The target is an ATP-cone domain-containing protein from Clostridia.

Target sequence: MKVIKKDGRLQELDLEKIKISILSATNDSKELLNESDVKILVEDINSKMKEVRKNGEDTSSYEISGIVIAILKRDGFSDIIEKYVGYEKQ

Starting minibinder: MKIIKNVKSMKDVYDEMEEDMKKQFLELLRNGSITSIDEGVETLGNMIAYYIVENSDKEERELHLKLAHTPEYKEVLKEKVEEVLEEEGIKL

Structure prediction before any mutation:
């Protein structure tokens, strides 16, 4: 699965980059997200991406961000959405 | 719901969002986290993508994927960001 970046380039999907963006948005605060929370979030995000793109089609940075926001809301981390969205604005 | 018909209809998504998501966008505009129209366009784009993931069918998701990187889409989002700023009396 490849990702269409905001500048139009294609990159391989990298779950570690998604994990890092969440951690960076929360400034590595373990009170906001402990290591178990982050692991579960990344697993849920990956599962949601496979559901949305079940035939291995390409996705985009916008769609990934949307999935991250959706999972944060679903998994009870709504208070982190503002930090994540503020971090991803580039 | 078929909010996504073309690039122009993308700005209507903001009006359909949950109130808590709209409040988060406004807070980012007011607290200085968003410092330019271009940053507002990117933020709104991410939030529209959230709405599409949760509320749209496969056809609408494919259309969004095709449109999200076009200049026409970014111009429509710019118009919406400017509209929100004016309605709320926010100056960046």
């Amino acid at each position: 699965m490849k990702v269409i970046k905001k500048d139009g380039r294609l990159q391989e999907l990298d779950l570690e980059k998604i994990k890092i963006s969440i951690l960076s948005a929360t400034n590595d605060s373990k009170e906001l997200l402990n290591e178990s929370d982050v692991k579960i979030l990344v697993e849920d995000i990956n599962s949601k991406m496979k559901e949305v793109r079940k035939n291995g089609e390409d996705t985009s940075s916008y769609e990934i961000s949307g999935i991250v926001i959706a999972i944060l809301k679903r998994d009870g981390f709504s208070d982190i959405i503002e930090k994540y969205v503020g971090y991803e604005k580039q | 719901m078929k909010i996504i018909k073309n690039v122009k209809s993308m700005k209507d998504v903001y009006d359909e969002m949950e109130e808590d998501m709209k409040k988060q966008f406004l807070e980012l505009l007011r607290n200085g986290s968003i410092t330019s129209i271009d940053e507002g366009v990117e933020t709104l784009g991410n939030m529209i993508a959230y709405y599409i993931v949760e509320n749209s069918d496969k056809e609408e998701r494919e259309l969004h994927l095709k449109l999200a990187h076009t200049p026409e889409y970014k111009e429509v989002l710019k118009e919406k960001v400017e509209e929100v700023l004016e309605e709320e009396g926010i100056k960046l």

Every structure and binding effect described here is inferred by computation, not observed in an experiment.

With E39->H + H69->D + K74->E in place, the binder is predicted to roughly match the starting design, which remains our baseline. Originally, binder E39 in helix 3 rests against target K89, H69 in helix 4 meets target I4, and K74 in helix 5 grazes target K6 and Y62. None of the replacements finds a stable partner, and the binder shifts, losing contact with target I81 and E82 at several points. These losses don't explain the level result.

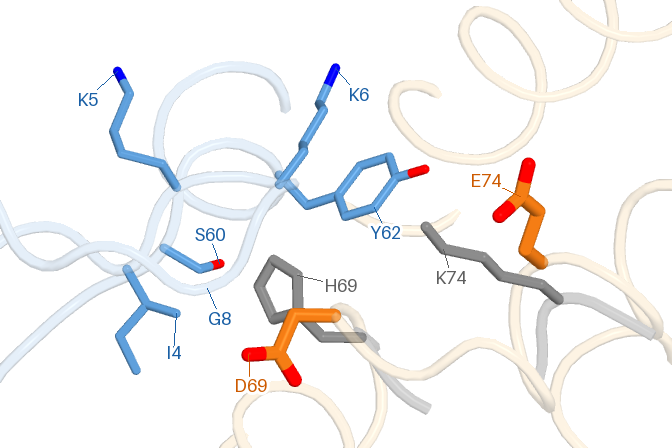
H69->D and K74->E near target I4, K6 and Y62, with old side chains in gray, new ones in orange and target residues in blue. These views use one predicted model apiece and draw its polar contacts as dashes; the text goes by what most predictions agree on, which may be fewer bonds.

Our model estimates that M21->F, in helix 2, diminishes binding. The methionine only brushes target I69 and I81, whereas the phenylalanine settles against I69. Although new contacts appear elsewhere, binder D20, Q24 and N31 let go of target K73, I81 and E82, respectively. The rigid ring may nudge its own helix out of place, and M21 stays.

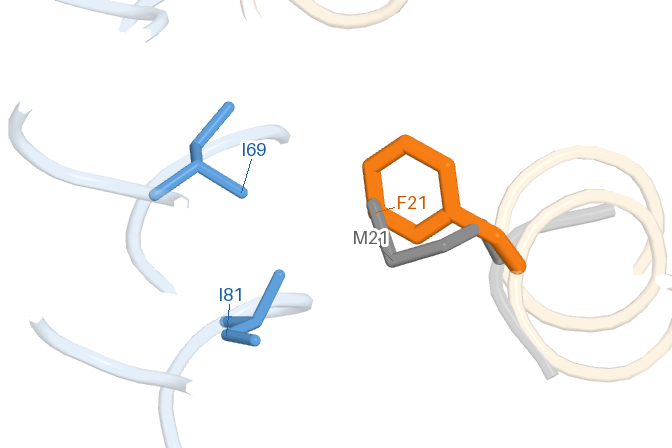
M21->F beside target I69 and I81.

With E18->F + D20->L + K74->D, the binder's predicted hold on the target loosens sharply. In the baseline, binder D20 in helix 2 forms a salt bridge with target K73, and loop residue E18 skims the same lysine. The mutant cannot be placed reliably on the target, so there are no new contacts to read. Stripping both acids from around that lysine could be costly, but no single mutation can be blamed, and none is kept.

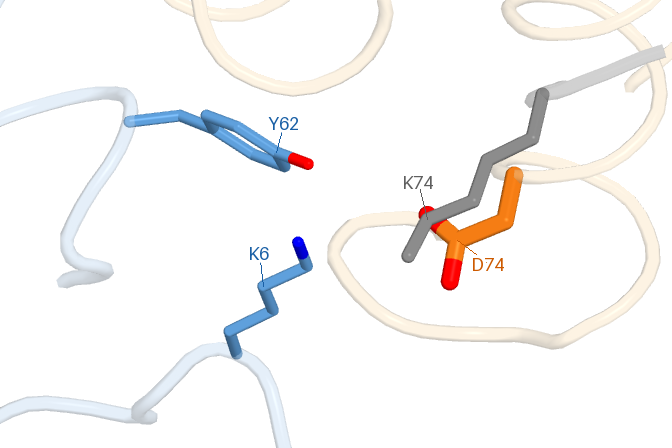
K74->D with target K6 and Y62.

The binder with E62->D should bind more avidly than the baseline, according to the model. This helix 4 position makes a salt bridge to target R53 with either acid. Aspartate is one carbon shorter and may draw the helix closer, which would fit the new backbone hydrogen bond from binder R61 to target R53. This mutant becomes the baseline.

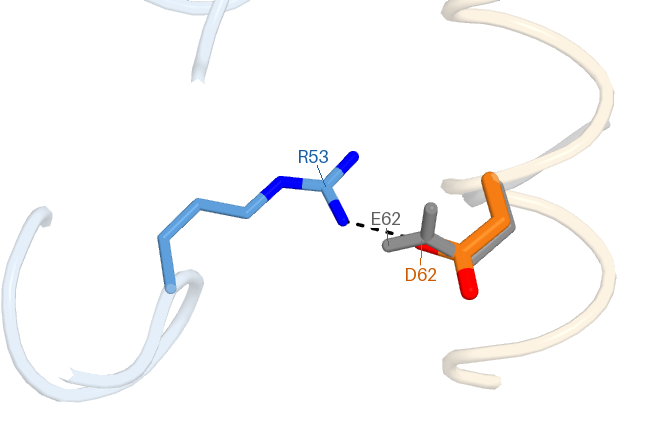
E62->D next to target R53.

With H69->Q added in helix 4, the binder is predicted to outperform that new baseline. The histidine lies against target I4, K6 and Y62 and hydrogen-bonds to the backbone of target K5, while glutamine keeps only the I4 contact. Meanwhile, target Y62 trades a hydrogen bond with binder K74 for packing with binder Y73. A flexible amide may let neighboring helix 5 sit more comfortably. We carry Q69 forward.

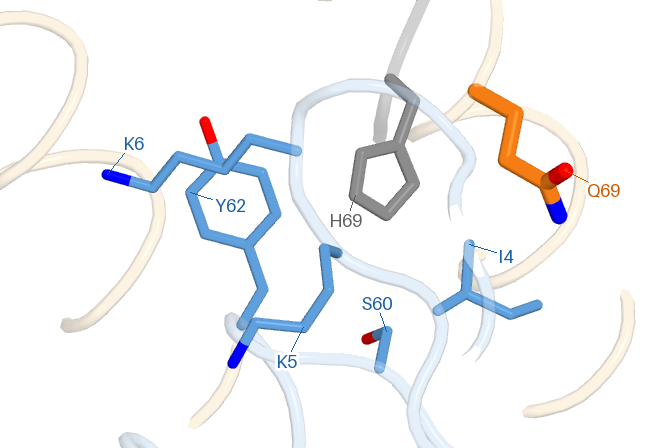
H69->Q among target I4, K5, K6 and Y62.

The model estimates that N46->D, in helix 3, leaves binding about where it was. Asparagine touches target S65 and hydrogen-bonds to the backbone of target E88. Aspartate hydrogen-bonds to S65 and forms salt bridges with target K6 and K89. Lost packing on target I81 and V85 may cancel the benefit of those charge pairs, and the baseline stands.

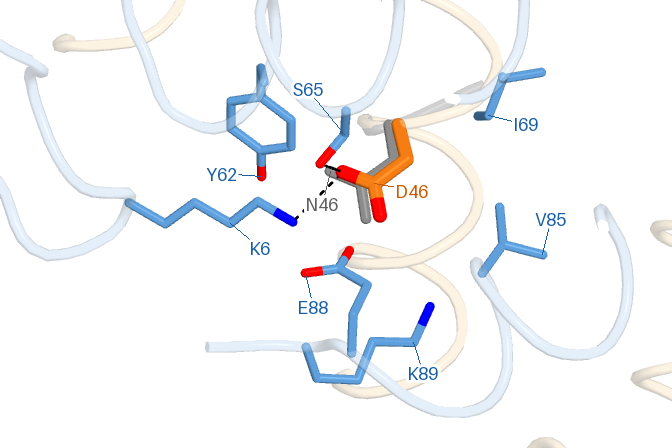
N46->D with target K6, S65, E88 and K89.

With M47->F, the computed hold on the target is essentially unchanged. Both side chains reach from helix 3 to target V85, suggesting that either hydrophobic group can cover the valine. Binder E39 gains a salt bridge to target K89, while binder E42 loses its contacts with target Y62 and K89. The mutant is set aside.

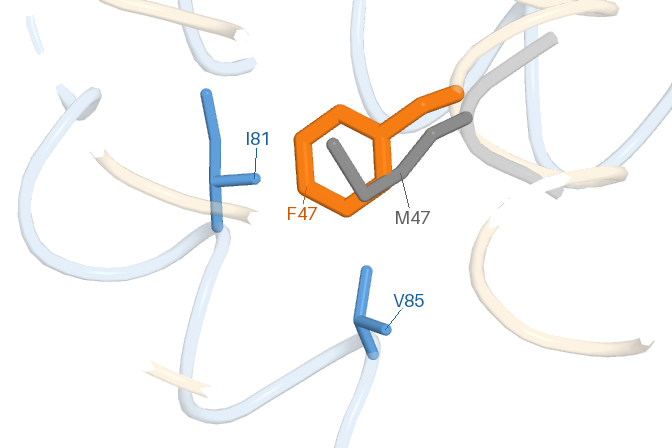
M47->F beside target I81 and V85.

The binder with E39->H is expected to bind about as avidly as the baseline. Here the glutamate leans on target K89 and hydrogen-bonds to target Q90. Histidine instead meets target E88 and bonds to the backbone of target G86. It looks like an even trade of polar contacts near the end of the target chain, so E39 stays.

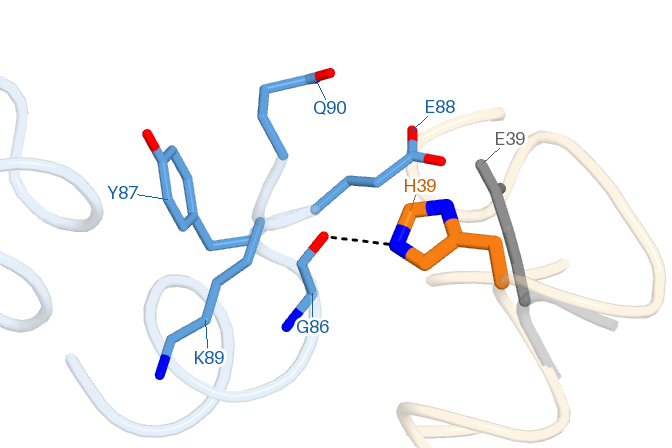
E39->H near target G86, E88, K89 and Q90.

With E42->D in helix 3, the binder's predicted performance is on a par with the baseline. The shorter acid still touches target K89 but gives up the salt bridge to target K6 and the hydrogen bond to target Y62. Those bonds may be worth little overall, as often happens when water competes for polar groups. The baseline is unchanged.

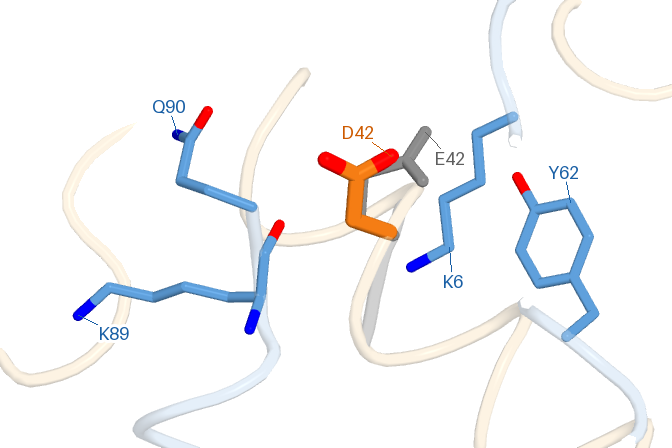
E42->D with target K6, Y62 and K89.

Our model finds that R61->Y, in helix 4, makes no real difference to binding. Like the arginine, tyrosine sits against target V52 and keeps the backbone hydrogen bond to target R53. A backbone bond needs no particular side chain, which may explain the tolerance. We keep R61.

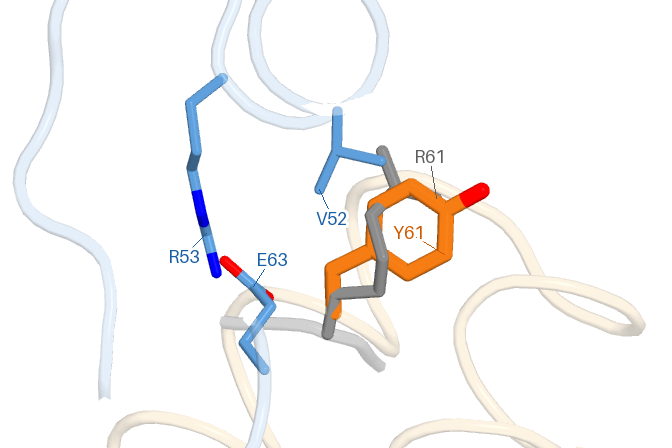
R61->Y near target V52, R53 and E63.

With E42->N + N46->D + M47->F, all in helix 3, the binder's predicted hold tightens. Binder N42 replaces the old salt bridge to target K6 with backbone-mediated hydrogen bonds to target K6 and K89. Binder D46 takes over that salt bridge and adds a hydrogen bond to target S65, while F47 covers target I81 as well as V85.

Neither N46->D nor M47->F helps alone, and E42->N is untested alone, so the credit belongs to the set. Perhaps target K6 is best served by an acid at binder position 46 with a neutral neighbor one turn away. All three mutations join the baseline.

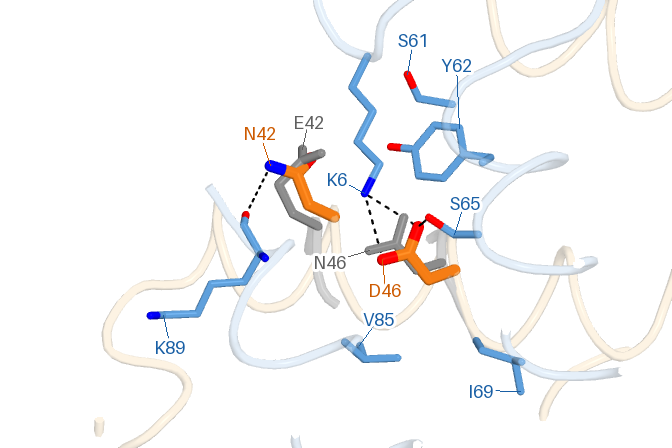
N46->D and E42->N with target K6, S65 and K89.

The binder with S33->Y + E39->Y + R61->Y is expected to bind far less avidly than the baseline. Binder S33, in a loop, makes a backbone hydrogen bond to target K89, and E39 rests on that lysine too. As tyrosines, neither holds a lasting contact, although binder Y61 engages target V52 and E63. Since R61->Y alone is neutral on an earlier baseline, suspicion falls on the bulky rings introduced near target K89. The mutant is dropped.

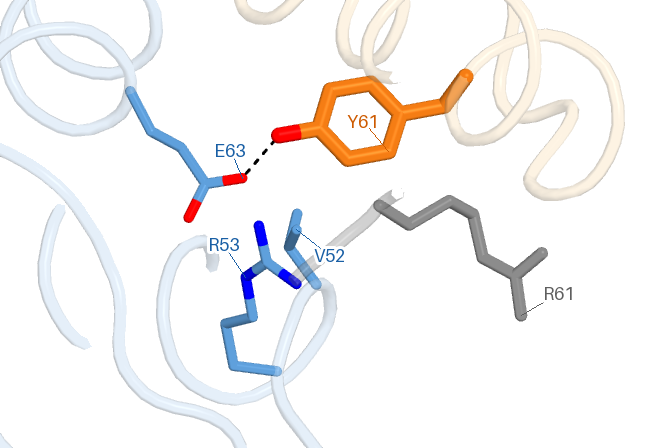
R61->Y near target V52, R53 and E63, with the old binder laid onto the new pose.

With M21->Q + S33->E + Q69->V in place, the modelled binder roughly equals the baseline. Binder position 21 leaves target I81 to hydrogen-bond with target K73, position 33 swaps its backbone bond to target K89 for a salt bridge, and position 69 moves from target I4 to G8. Binder D20 and Y50 both lose target K73, which may offset the gains. None of these mutations is adopted.

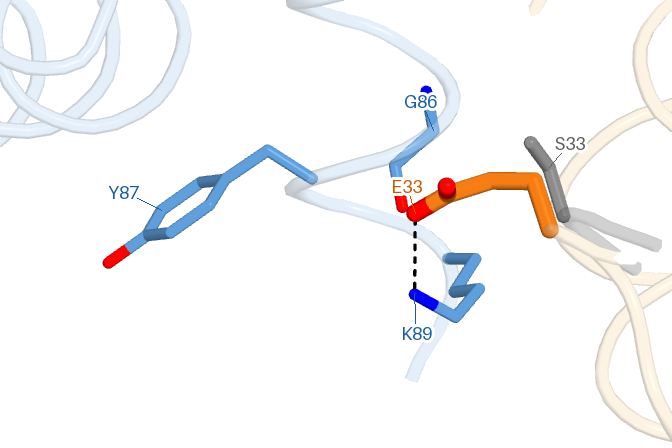
S33->E beside target G86, Y87 and K89.

By our model's estimate, E27->S does not appreciably change binding. The helix 2 glutamate sits against target E82, a like charge, and serine turns that encounter into a hydrogen bond. However, binder N31 loses its own bond to E82, so the target may simply be switching partners. E27 remains.

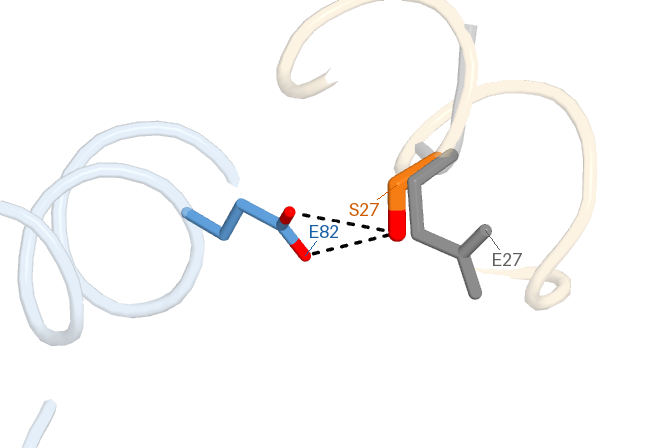
E27->S next to target E82.

With Y50->Q, the predicted grip stays about the same. The helix 3 tyrosine spreads across target G66, I69, A70 and K73, and glutamine covers all but the lysine. That coverage seems to suffice, even though binder E54 loses its salt bridge to target K48. The baseline keeps Y50.

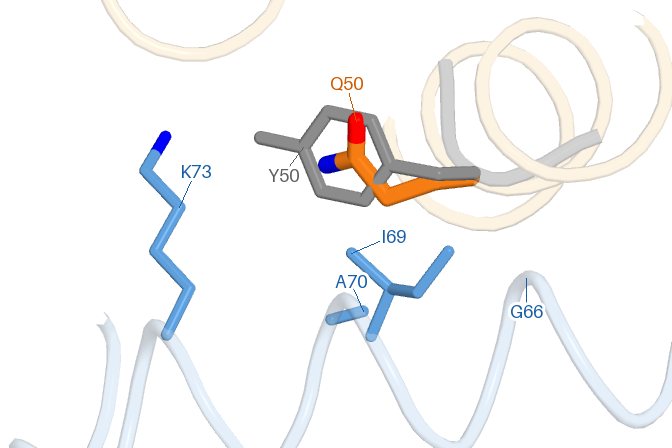
Y50->Q against target G66, I69, A70 and K73.

The binder with D20->Y + Y50->I + R61->Y should, by the model's reckoning, bind less avidly than the baseline. Binder Y20 forfeits the salt bridge to target K73 and only skims target S78 and I81. Binder I50 retains target G66 and I69 but misses A70 and K73, while Y61 keeps the backbone bond to target R53. Binder M21 and Q24 also come away from target I81. Thinner packing along helices 2 and 3 is a plausible cause, and the set is discarded.

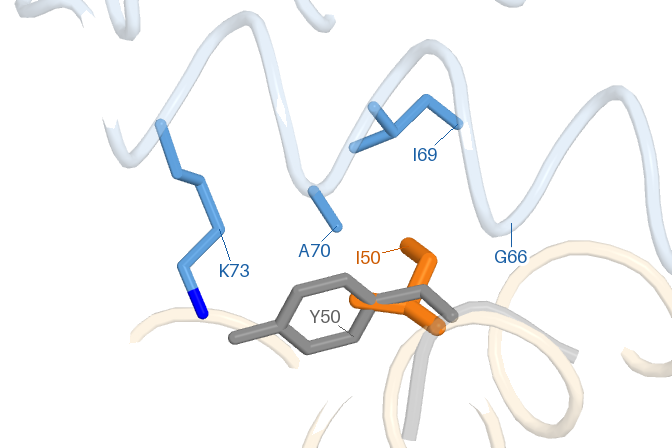
Y50->I against target G66, I69, A70 and K73.

With E27->L in place, the binder is predicted to perform much like the baseline. Leucine keeps the contact with target E82 without the charge repulsion, but binder N31 again loses its hydrogen bond there. As with serine, the effects may cancel, and the mutation is not kept.

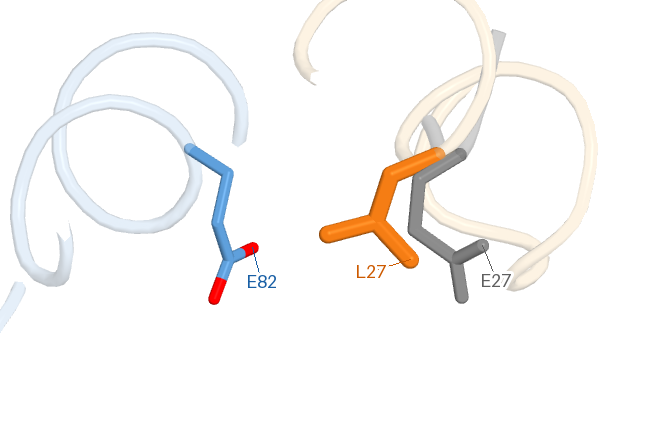
E27->L next to target E82.

The best design overall carries E42->N + N46->D + M47->F + E62->D + H69->Q. It is predicted to bind far better than the starting design, with a confidently modelled interface.

Final minibinder: MKIIKNVKSMKDVYDEMEEDMKKQFLELLRNGSITSIDEGVNTLGDFIAYYIVENSDKEERDLHLKLAQTPEYKEVLKEKVEEVLEEEGIKL

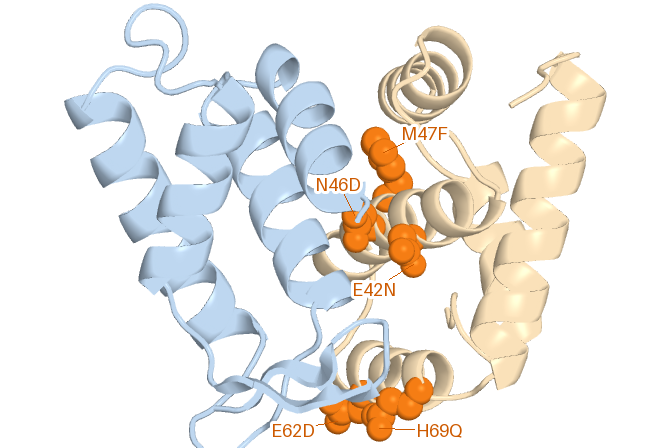
The final complex, with the target in pale blue, the binder in pale orange and side chains that differ from the start as orange spheres.

The predictions favor a binder that covers the target's hydrophobic patches and pairs acids with the basic residues around them. Binder M21, L28, T43 and F47 cover target I81 and V85. Along helix 3, A49 meets target Y62, V53 meets target I67, and position 50 seems to need enough reach to span target G66 to A70, which tyrosine and glutamine both provide. In helix 4, binder L65 lies on target I4, T59 and S60.

Among the polar positions, the clearest preferences are aspartate over glutamate at 62, facing target R53, and glutamine over histidine at 69, beside target I4. A neutral amide at 42 and an acid at 46, both near target K6, are favored as a package with phenylalanine at 47. Binder D20 and E54 supply acids for target K73 and K48, while positions 27 and 61 tolerate the single swaps tried.

The predictions disfavor phenylalanine at 21, the combination that puts tyrosines at 33 and 39, and both combinations that replace D20 with a larger, uncharged residue. They also give little reward to a new salt bridge that arrives with lost packing elsewhere, so each mutation is best judged across the whole interface.